Mutating a minibinder against a ribonucleotide reductase activating protein

The target is the anaerobic ribonucleoside-triphosphate reductase-activating protein of Leptolinea tardivitalis.

Target sequence: MKIRLAGIAKESVTDGPGLRIVLFFQGCAHFCEGCHNPQTWPMQGGDEYDVNDLISGLPDSPLIRGVTLSGGDPFYQAEAALAVATEFKRRNKDVWTYTGYTWEELMASDETRRELVRASDVLVDGPFVRLLMDPSQPFRGSTNQRLISVSESLKEGKIIEWQRL

Starting binder: MDEIFEFASKYLSEEELKLLKKVFNRRVRRRKAAGGGVDDDVREILARRLIYAFIELAENGISPEEIYDFFFN

A model of the two together, with the target as the first chain:
């Protein structure tokens, strides 16, 4: 199974809580005005990896709290993203997933995308909207985006936003 | 910035705080070299997030030697 990434960060503190590995996925067809990473839009850009080789090469350290799936949009490579998420959950690490889709769109989509949502601890959903940008908001680019506690939202049958602490 | 690091000193040892400052300065340099903004707002956000990450590491029993090895080796 192949995965295309625009970048890898092995020590991020800005893309979710704690010290994290971030995978910046290549490919995004949301075309948000003012996107921070338009270089990630082409589906054929970035570098290609074998998913198992990628996972084996990532740090497996007690200092790492979790993995963030970001970049373009991991849901354009949902099967590969799910493989990464599944491994980090097996390591007892959390998974944060950024997407330009909404929860409602994803839960109405194909099974692989729904499984990627279920494998995420937090889903940061919604397109970036430049007019709603608020740099004071942690872990989101614009105020329309939600930080969704996935397991709680599934349990309650409604969106429960993630709370720091 | 000095206020933020003074806050951190209540939760981190002198050795941990020195490492935090080294990591912070490296992140600012890397961001600047990549063409990113490094104004006071960006610096404050980065510092605050690094402080919370370091407090979490210390609470989990991660030694200063382990922190150093992770970031610099």
């Amino acid at each position: 199974m192949k995965i295309r990434l625009a970048g890898i960060a092995k020590e991020s503190v800005t893309d979710g809580p704690g010290l994290r590995i971030v995978l910046f996925f290549q490919g995004c067809a949301h075309f948000c005005e003012g996107c921070h990473n338009p270089q990630t839009w082409p589906m054929q850009g970035g570098d290609e990896y074998d998913v198992n080789d990628l996972i084996s090469g990532l740090p497996d350290s007690p200092l790492i709290r979790g993995v963030t799936l970001s970049g373009g949009d991991p849901f354009y490579q949902a099967e590969a993203a799910l493989a990464v998420a599944t491994e980090f959950k097996r390591r007892n690490k959390d998974v944060w997933t950024y997407t330009g889709y909404t929860w409602e769109e994803l839960m109405a989509s194909d099974e692989t995308r729904r499984e990627l949502v279920r494998a995420s601890d937090v889903l940061v959903d919604g397109p970036f909207v430049r007019l709603l940008m608020d740099p004071s908001q942690p872990f989101r680019g614009s105020t329309n985006q939600r930080l969704i506690s996935v397991s709680e939202s599934l349990k309650e049958g409604k969106i429960i936003e993630w709370q720091r602490l | 910035m000095d206020e933020i690091f003074e806050f951190a000193s209540k939760y981190l040892s002198e050795e941990e705080l020195k490492l935090l400052k080294k990591v912070f300065n490296r992140r600012v340099r890397r961001r600047k070299a990549a063409g990113g903004g490094v104004d006071d707002d960006v610096r404050e956000i980065l510092a605050r997030r690094l402080i919370y990450a370091f407090i979490e590491l210390a609470e989990n029993g991660i030694s200063p030697e382990e922190i150093y090895d992770f970031f610099f080796n």

Every structure and outcome here is a computed prediction; no affinity has been measured.

1. Does R27G/L46M improve predicted binding? In the binder's second helix, Arg27 makes a salt bridge and a backbone hydrogen bond with target Glu11, while Leu46 in the third helix grazes target Thr14. No, it is a regression, and the mutant cannot be placed reliably on the target. Glycine gives up the charge and tends to loosen helices, though Met46 may share the blame.

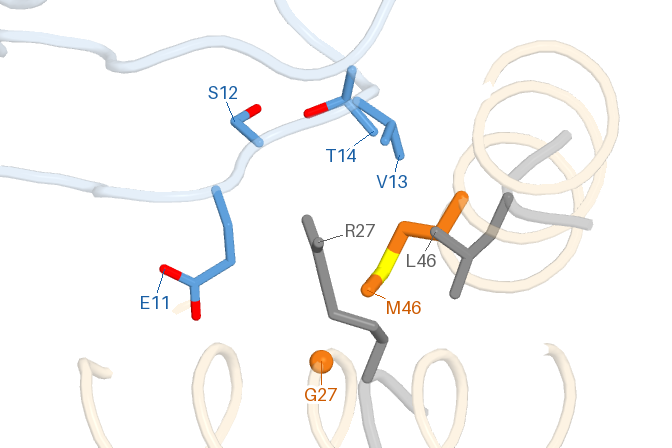
R27G/L46M beside target Glu11, Ser12, Val13 and Thr14, with old side chains gray, new ones orange and target residues blue. Each close-up shows one of several predicted models, with close polar atoms joined by dashes; the text goes by what most predictions agree on, which may be fewer bonds.

2. R49F/F70M: keep or toss? Arg49 rests on target Val13 and Thr14, hydrogen bonding to the latter's backbone. Phe70, in the fourth helix, lies against target Glu11, Leu19, Ser61, Leu63 and Ile64. Toss; predicted binding is far worse, with no dependable pose. Losing a hydrogen bond and a well-surrounded ring together may be too much.

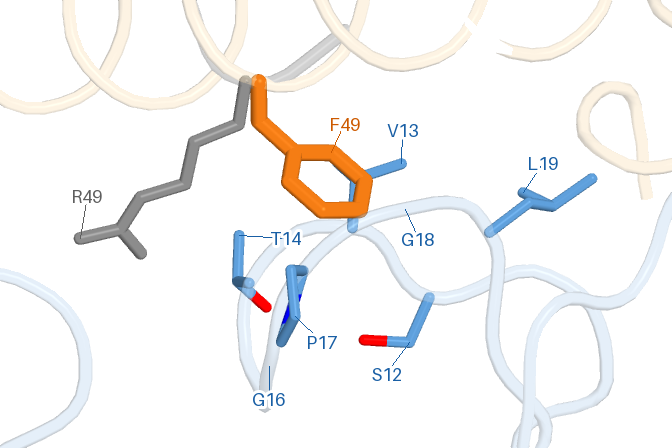
R49F overlaid on the earlier design's pose, near target Val13, Thr14 and Gly18.

3. Consider L50I/F70E, where Leu50 touches target Val13 and Phe70 occupies the patch around target Leu19 and Leu63. Does it raise, lower or preserve predicted binding? It lowers it sharply, leaving the binder's position uncertain. A carboxylate among leucines and near target Glu11 is the likelier culprit, but Ile50 is not tested separately.

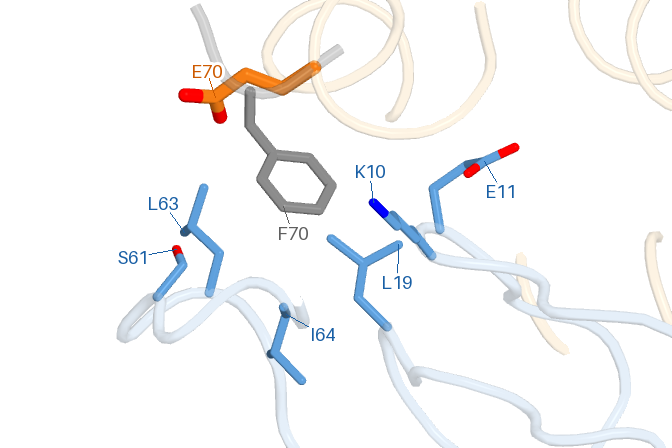
F70E among target Glu11, Leu19, Leu63 and Ile64.

4. Does R26K/Y52W tend to improve or spoil modelled binding? Arg26 forms another salt bridge to target Glu11, and Tyr52 brushes target Arg164. It tends to spoil it, and no convincing complex emerges. Lysine keeps the charge but lacks arginine's forked hydrogen-bonding tip, and tryptophan adds bulk; either could matter.

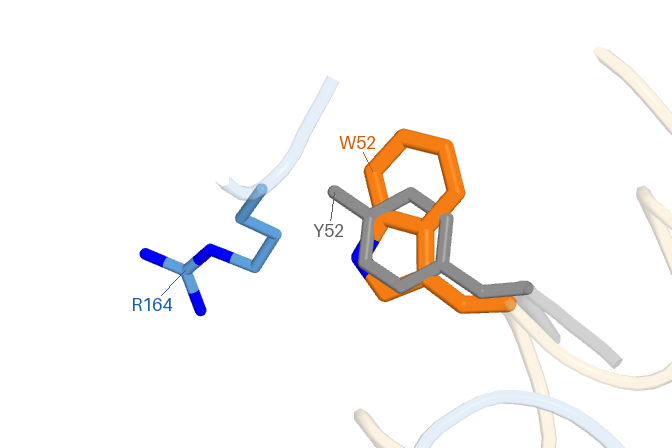
Y52W next to target Arg164.

5. Would you expect I45R to destabilise the complex? Ile45, in the third helix, only just reaches target Pro135. No, the complex is predicted to be stabilised, and this becomes the running best. Arg45 now lies against Pro135, although Phe70 loses touch with target Glu11. The longer side chain probably spans the gap while keeping its charge in water.

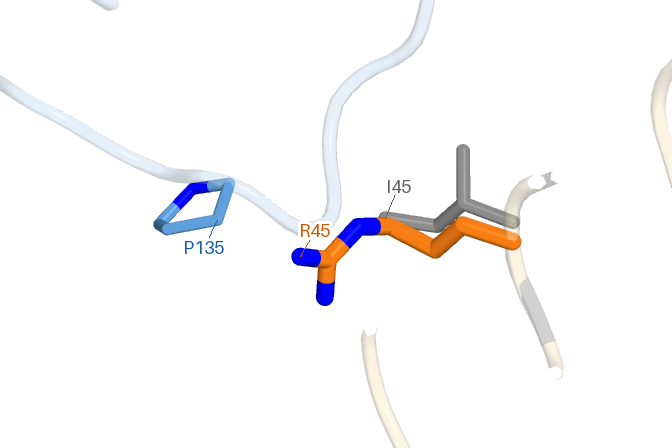
I45R next to target Pro135.

6. Is G36E/F70Y an improvement in predicted binding? Gly36 sits in a loop without lasting target contact, and Phe70 covers target Leu19, Ser61, Leu63 and Ile64. Yes, and both mutations are carried forward. Tyr70 keeps those contacts, reaches target Pro59 and hydrogen bonds to the backbone of target Lys10. That added bond is a plausible cause, although Glu36, which stays clear of the target, could help indirectly.

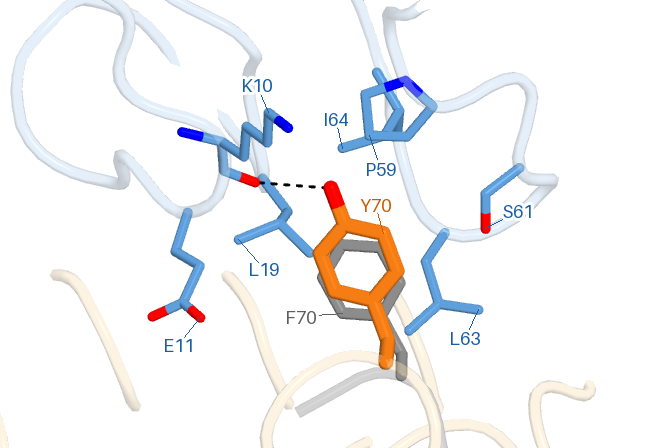
F70Y among target Lys10, Leu19, Pro59, Ser61, Leu63 and Ile64.

7. Should we keep or toss M1L/L57W? Met1 has no regular partner on the target, while Leu57 in the third helix touches target Leu63. Toss; predicted binding falls steeply. Yet Trp57 contacts target Leu19 and Leu63 and hydrogen bonds to the Leu63 backbone. Binder Ile67 also reaches Leu63, Ala53 leaves target Gly18, and Leu1 stays uninvolved. These contacts do not explain so large a fall.

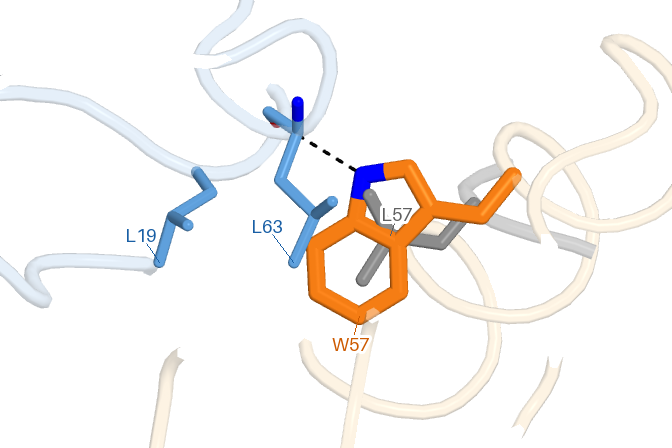
L57W beside target Leu19 and Leu63.

8. Take R26A/L50K/F71N. Arg26 pairs with target Glu11, Leu50 touches target Val13, and Phe71 leans on target Glu11 and Leu19. Is predicted binding raised, lowered or preserved? It is greatly lowered, and the model finds no trustworthy arrangement. Removing a salt bridge while making two hydrophobic contact residues polar probably weakens several footholds at once.

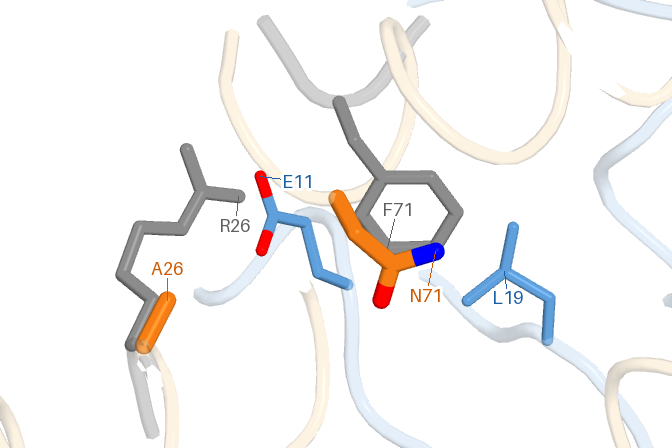
F71N and R26A overlaid on the earlier design's pose, with target Glu11 and Leu19.

9. Would R49G/L57W improve or spoil modelled binding? Arg49 now lies against target Val13, Thr14 and Phe139, close to the like charge of target Arg164; Leu57 touches target Leu63. It improves it, giving a new running best. Gly49 merely skims Val13, and Trp57 makes the same contacts as in mutant 7. Tyr70 loses its Lys10 hydrogen bond and its contacts with Pro59 and Ile64. Removing Arg49 may ease repulsion and let the binder settle around the tryptophan, but neither mutation is tested alone.

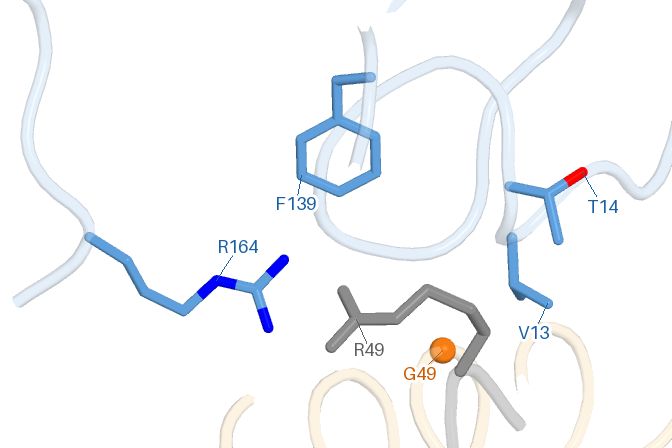
R49G near target Val13, Thr14, Phe139 and Arg164.

10. Would you expect R43L/L46Q/E65K to destabilise the complex? Arg43 and Glu65 make no sustained target contact, and Leu46 lightly touches target Val13 and Thr14. No, it is predicted to be more stable, and all three join the running best. Leu43 and Lys65 remain off the interface, Gln46 is as marginal as the leucine was, and Leu50 loses Val13. The contacts offer no explanation for the gain.

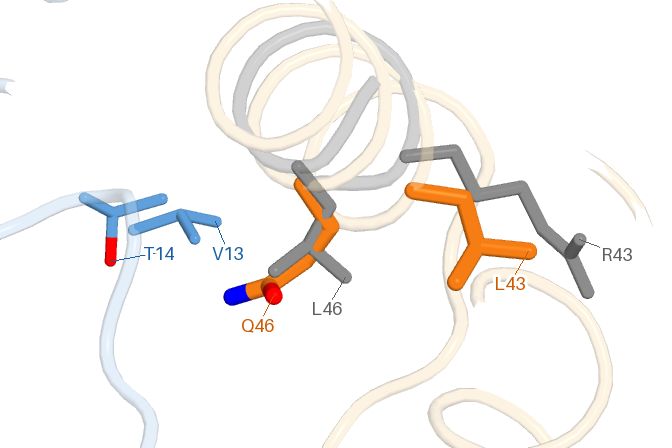
L46Q and R43L, with target Val13 and Thr14.

11. Does D39S, at a loop position with no persistent target contact, improve predicted binding? No, it is neither better nor worse, so Asp39 stays. Ser39 does not engage the target either, which presumably explains why the lost charge matters little.

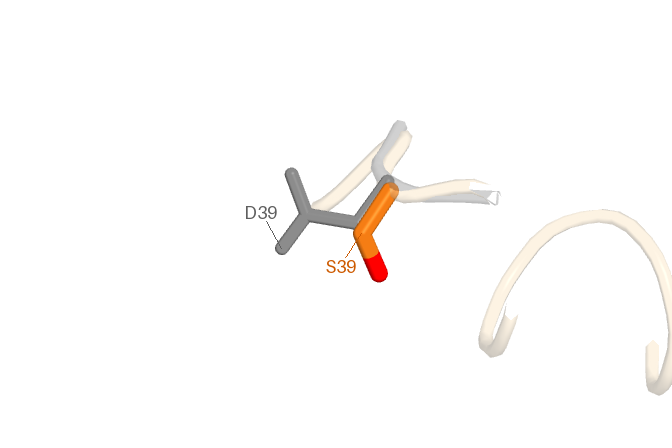
D39S, with no target residue near enough to draw.

12. Y52D replaces a ring that now rests on target Arg164: keep or toss? Either, since predicted binding is about the same; the running best retains tyrosine. Asp52 forms a salt bridge with Arg164, and binder Arg30 forms one with target Glu11. These ion pairs may only repay the lost ring contact and the cost of shedding water.

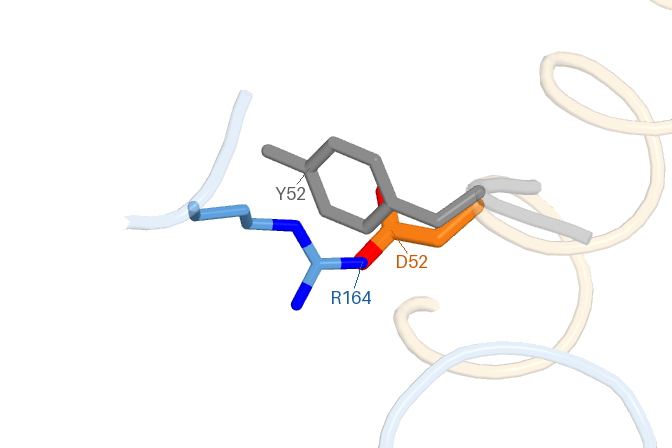
Y52D next to target Arg164.

13. Now consider F7Y/D39S/Y52D. Phe7, in the first helix, and Asp39 are off the interface, while Tyr52 meets target Arg164. Does predicted binding rise, fall or hold? It holds, and nothing is adopted. Asp52 both lies against Arg164 and pairs with its charge, Tyr7 and Ser39 find no partner, and Ile67 loses target Leu63. Again, aspartate seems an even trade for the ring.

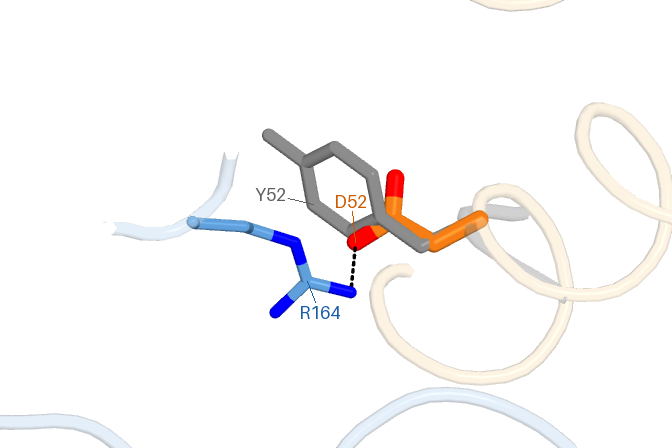
Y52D within the triple mutant, beside target Arg164.

14. Does G49V/E66W/F71M tend to help or harm modelled binding? Gly49 skims target Val13, Glu66 has no steady partner on the target, and Phe71 contacts target Glu11 and Leu19. It harms it badly, and the docking becomes unreliable. Valine may crowd the space glycine left, or methionine may replace the flat ring poorly; Trp66 cannot be cleared either.

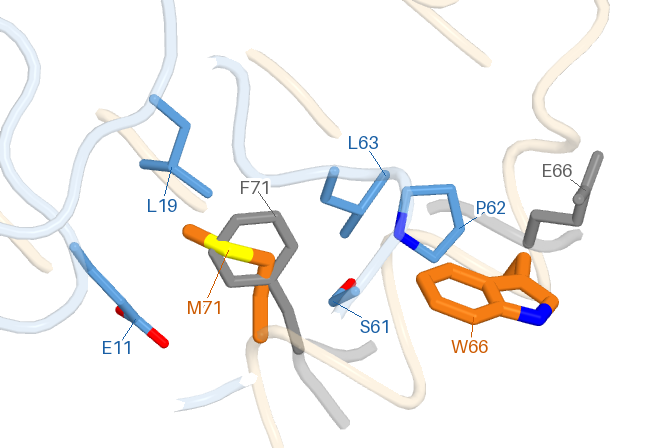
F71M and E66W, with target Glu11, Leu19, Ser61, Pro62 and Leu63.

15. Is R26L/I62L/Y70M likely to destabilise the complex? Arg26 pairs with target Glu11, loop residue Ile62 touches target Pro62 and Leu63, and Tyr70 covers target Leu19, Ser61 and Leu63. Yes, the predicted loss is large. Leu26 leaves the target, though Arg30 picks up a bridge to Glu11. Binder Leu62 keeps isoleucine's contacts, while Met70 keeps Ser61 and Leu63 but misses Leu19. The changes at 26 and 70 therefore look the likelier causes.

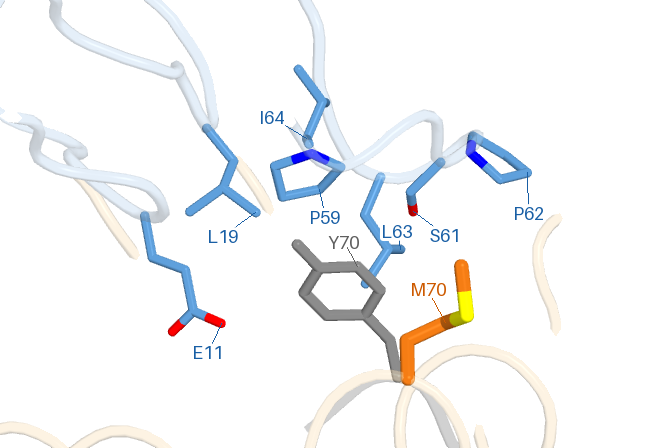
Y70M near target Leu19, Ser61 and Leu63.

16. Does Y70F, which takes the hydroxyl off the ring covering target Leu19, Ser61 and Leu63, improve predicted binding? No, it makes little difference, and Tyr70 stays. Phe70 keeps those contacts and adds target Ile64. With the Lys10 hydrogen bond already gone since mutant 9, the ring appears to be what counts.

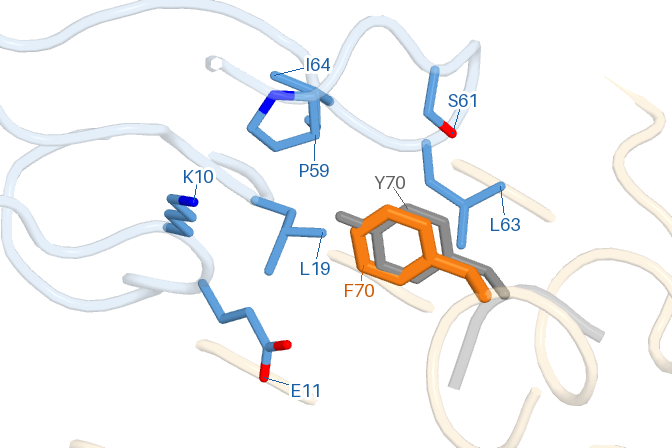
Y70F among target Leu19, Ser61, Leu63 and Ile64.

17. What about A53V, where the small alanine sits against target Gly18: keep or toss? Either; predicted binding is essentially unaffected, and Ala53 remains. Val53 touches target Val13 and Leu19 as well as Gly18, but Ile62 loses target Pro62 and Phe71 loses Leu19. The extra bulk seems to redistribute contacts without a net benefit.

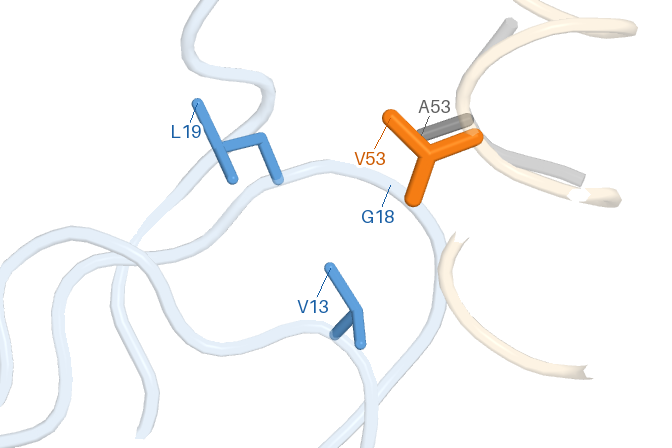
A53V against target Val13, Gly18 and Leu19.

18. Consider R27N/A53L/I62V. Arg27 hydrogen bonds to the backbone of target Glu11 and touches target Val13, Ala53 meets target Gly18, and Ile62 contacts target Pro62 and Leu63. Does this raise, lower or preserve predicted binding? It lowers it. Asn27 hardly reaches Glu11, Leu53 adds target Leu19, and Val62 keeps only Leu63. Leu50 regains Val13, but Trp57 loses its hydrogen bond, Ile67 loses Leu63 and Tyr70 loses target Ser61. Shorter side chains at 27 and 62, perhaps with Leu53 acting as a wedge, may loosen the fit.

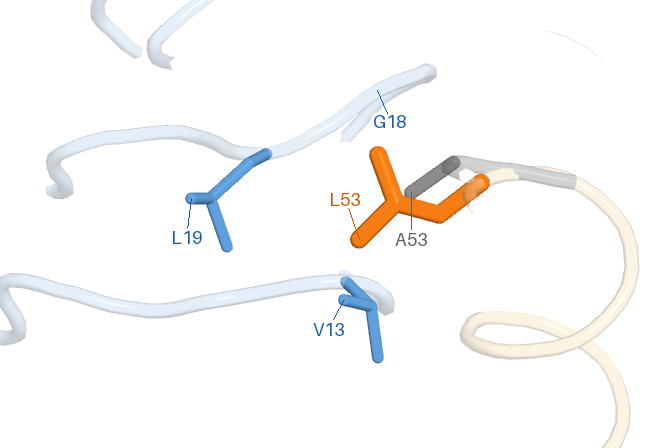
A53L against target Val13, Gly18 and Leu19.

The best design overall is mutant 10, carrying G36E/R43L/I45R/L46Q/R49G/L57W/E65K/F70Y. Its interface is modelled with confidence, and its predicted binding is far better than that of the starting binder.

Final binder: MDEIFEFASKYLSEEELKLLKKVFNRRVRRRKAAGEGVDDDVLERQARGLIYAFIEWAENGISPKEIYDYFFN

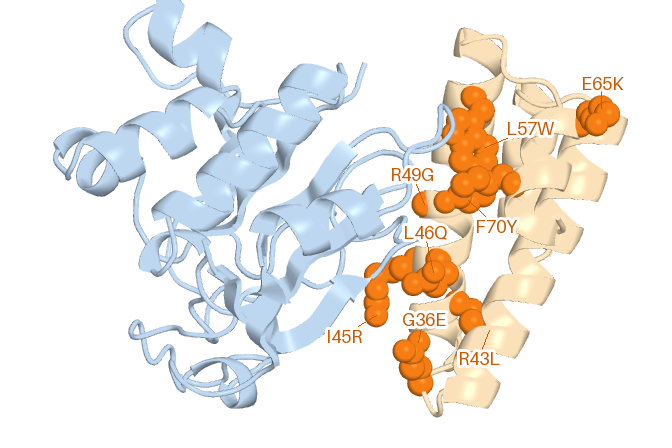
The final complex, with the target pale blue, the binder pale orange and side chains that differ from the start as orange spheres.

So what does this target want? The predictions favor hydrophobic cover for its loop residues Leu19, Pro62 and Leu63, supplied by binder Trp57, Ile62, Ile67, Tyr70 and Phe71. Either tyrosine or phenylalanine serves at 70, while tryptophan at 57 succeeds only in the company of Gly49. They also favor binder Arg26 and Arg27 at target Glu11, and Glu56 opposite target Arg65. Arginine at 45 helps when introduced, although its Pro135 contact does not persist in the final model. Position 53 accepts alanine or valine against target Gly18, and position 52 accepts tyrosine or aspartate beside target Arg164.

The predictions argue against replacing Arg26 or Arg27, giving up the rings at 70 or 71, or refilling position 49 once it is glycine. Those warnings all come from combined mutations, so the share of each is uncertain. Extra contacts and salt bridges do not by themselves promise better predicted binding.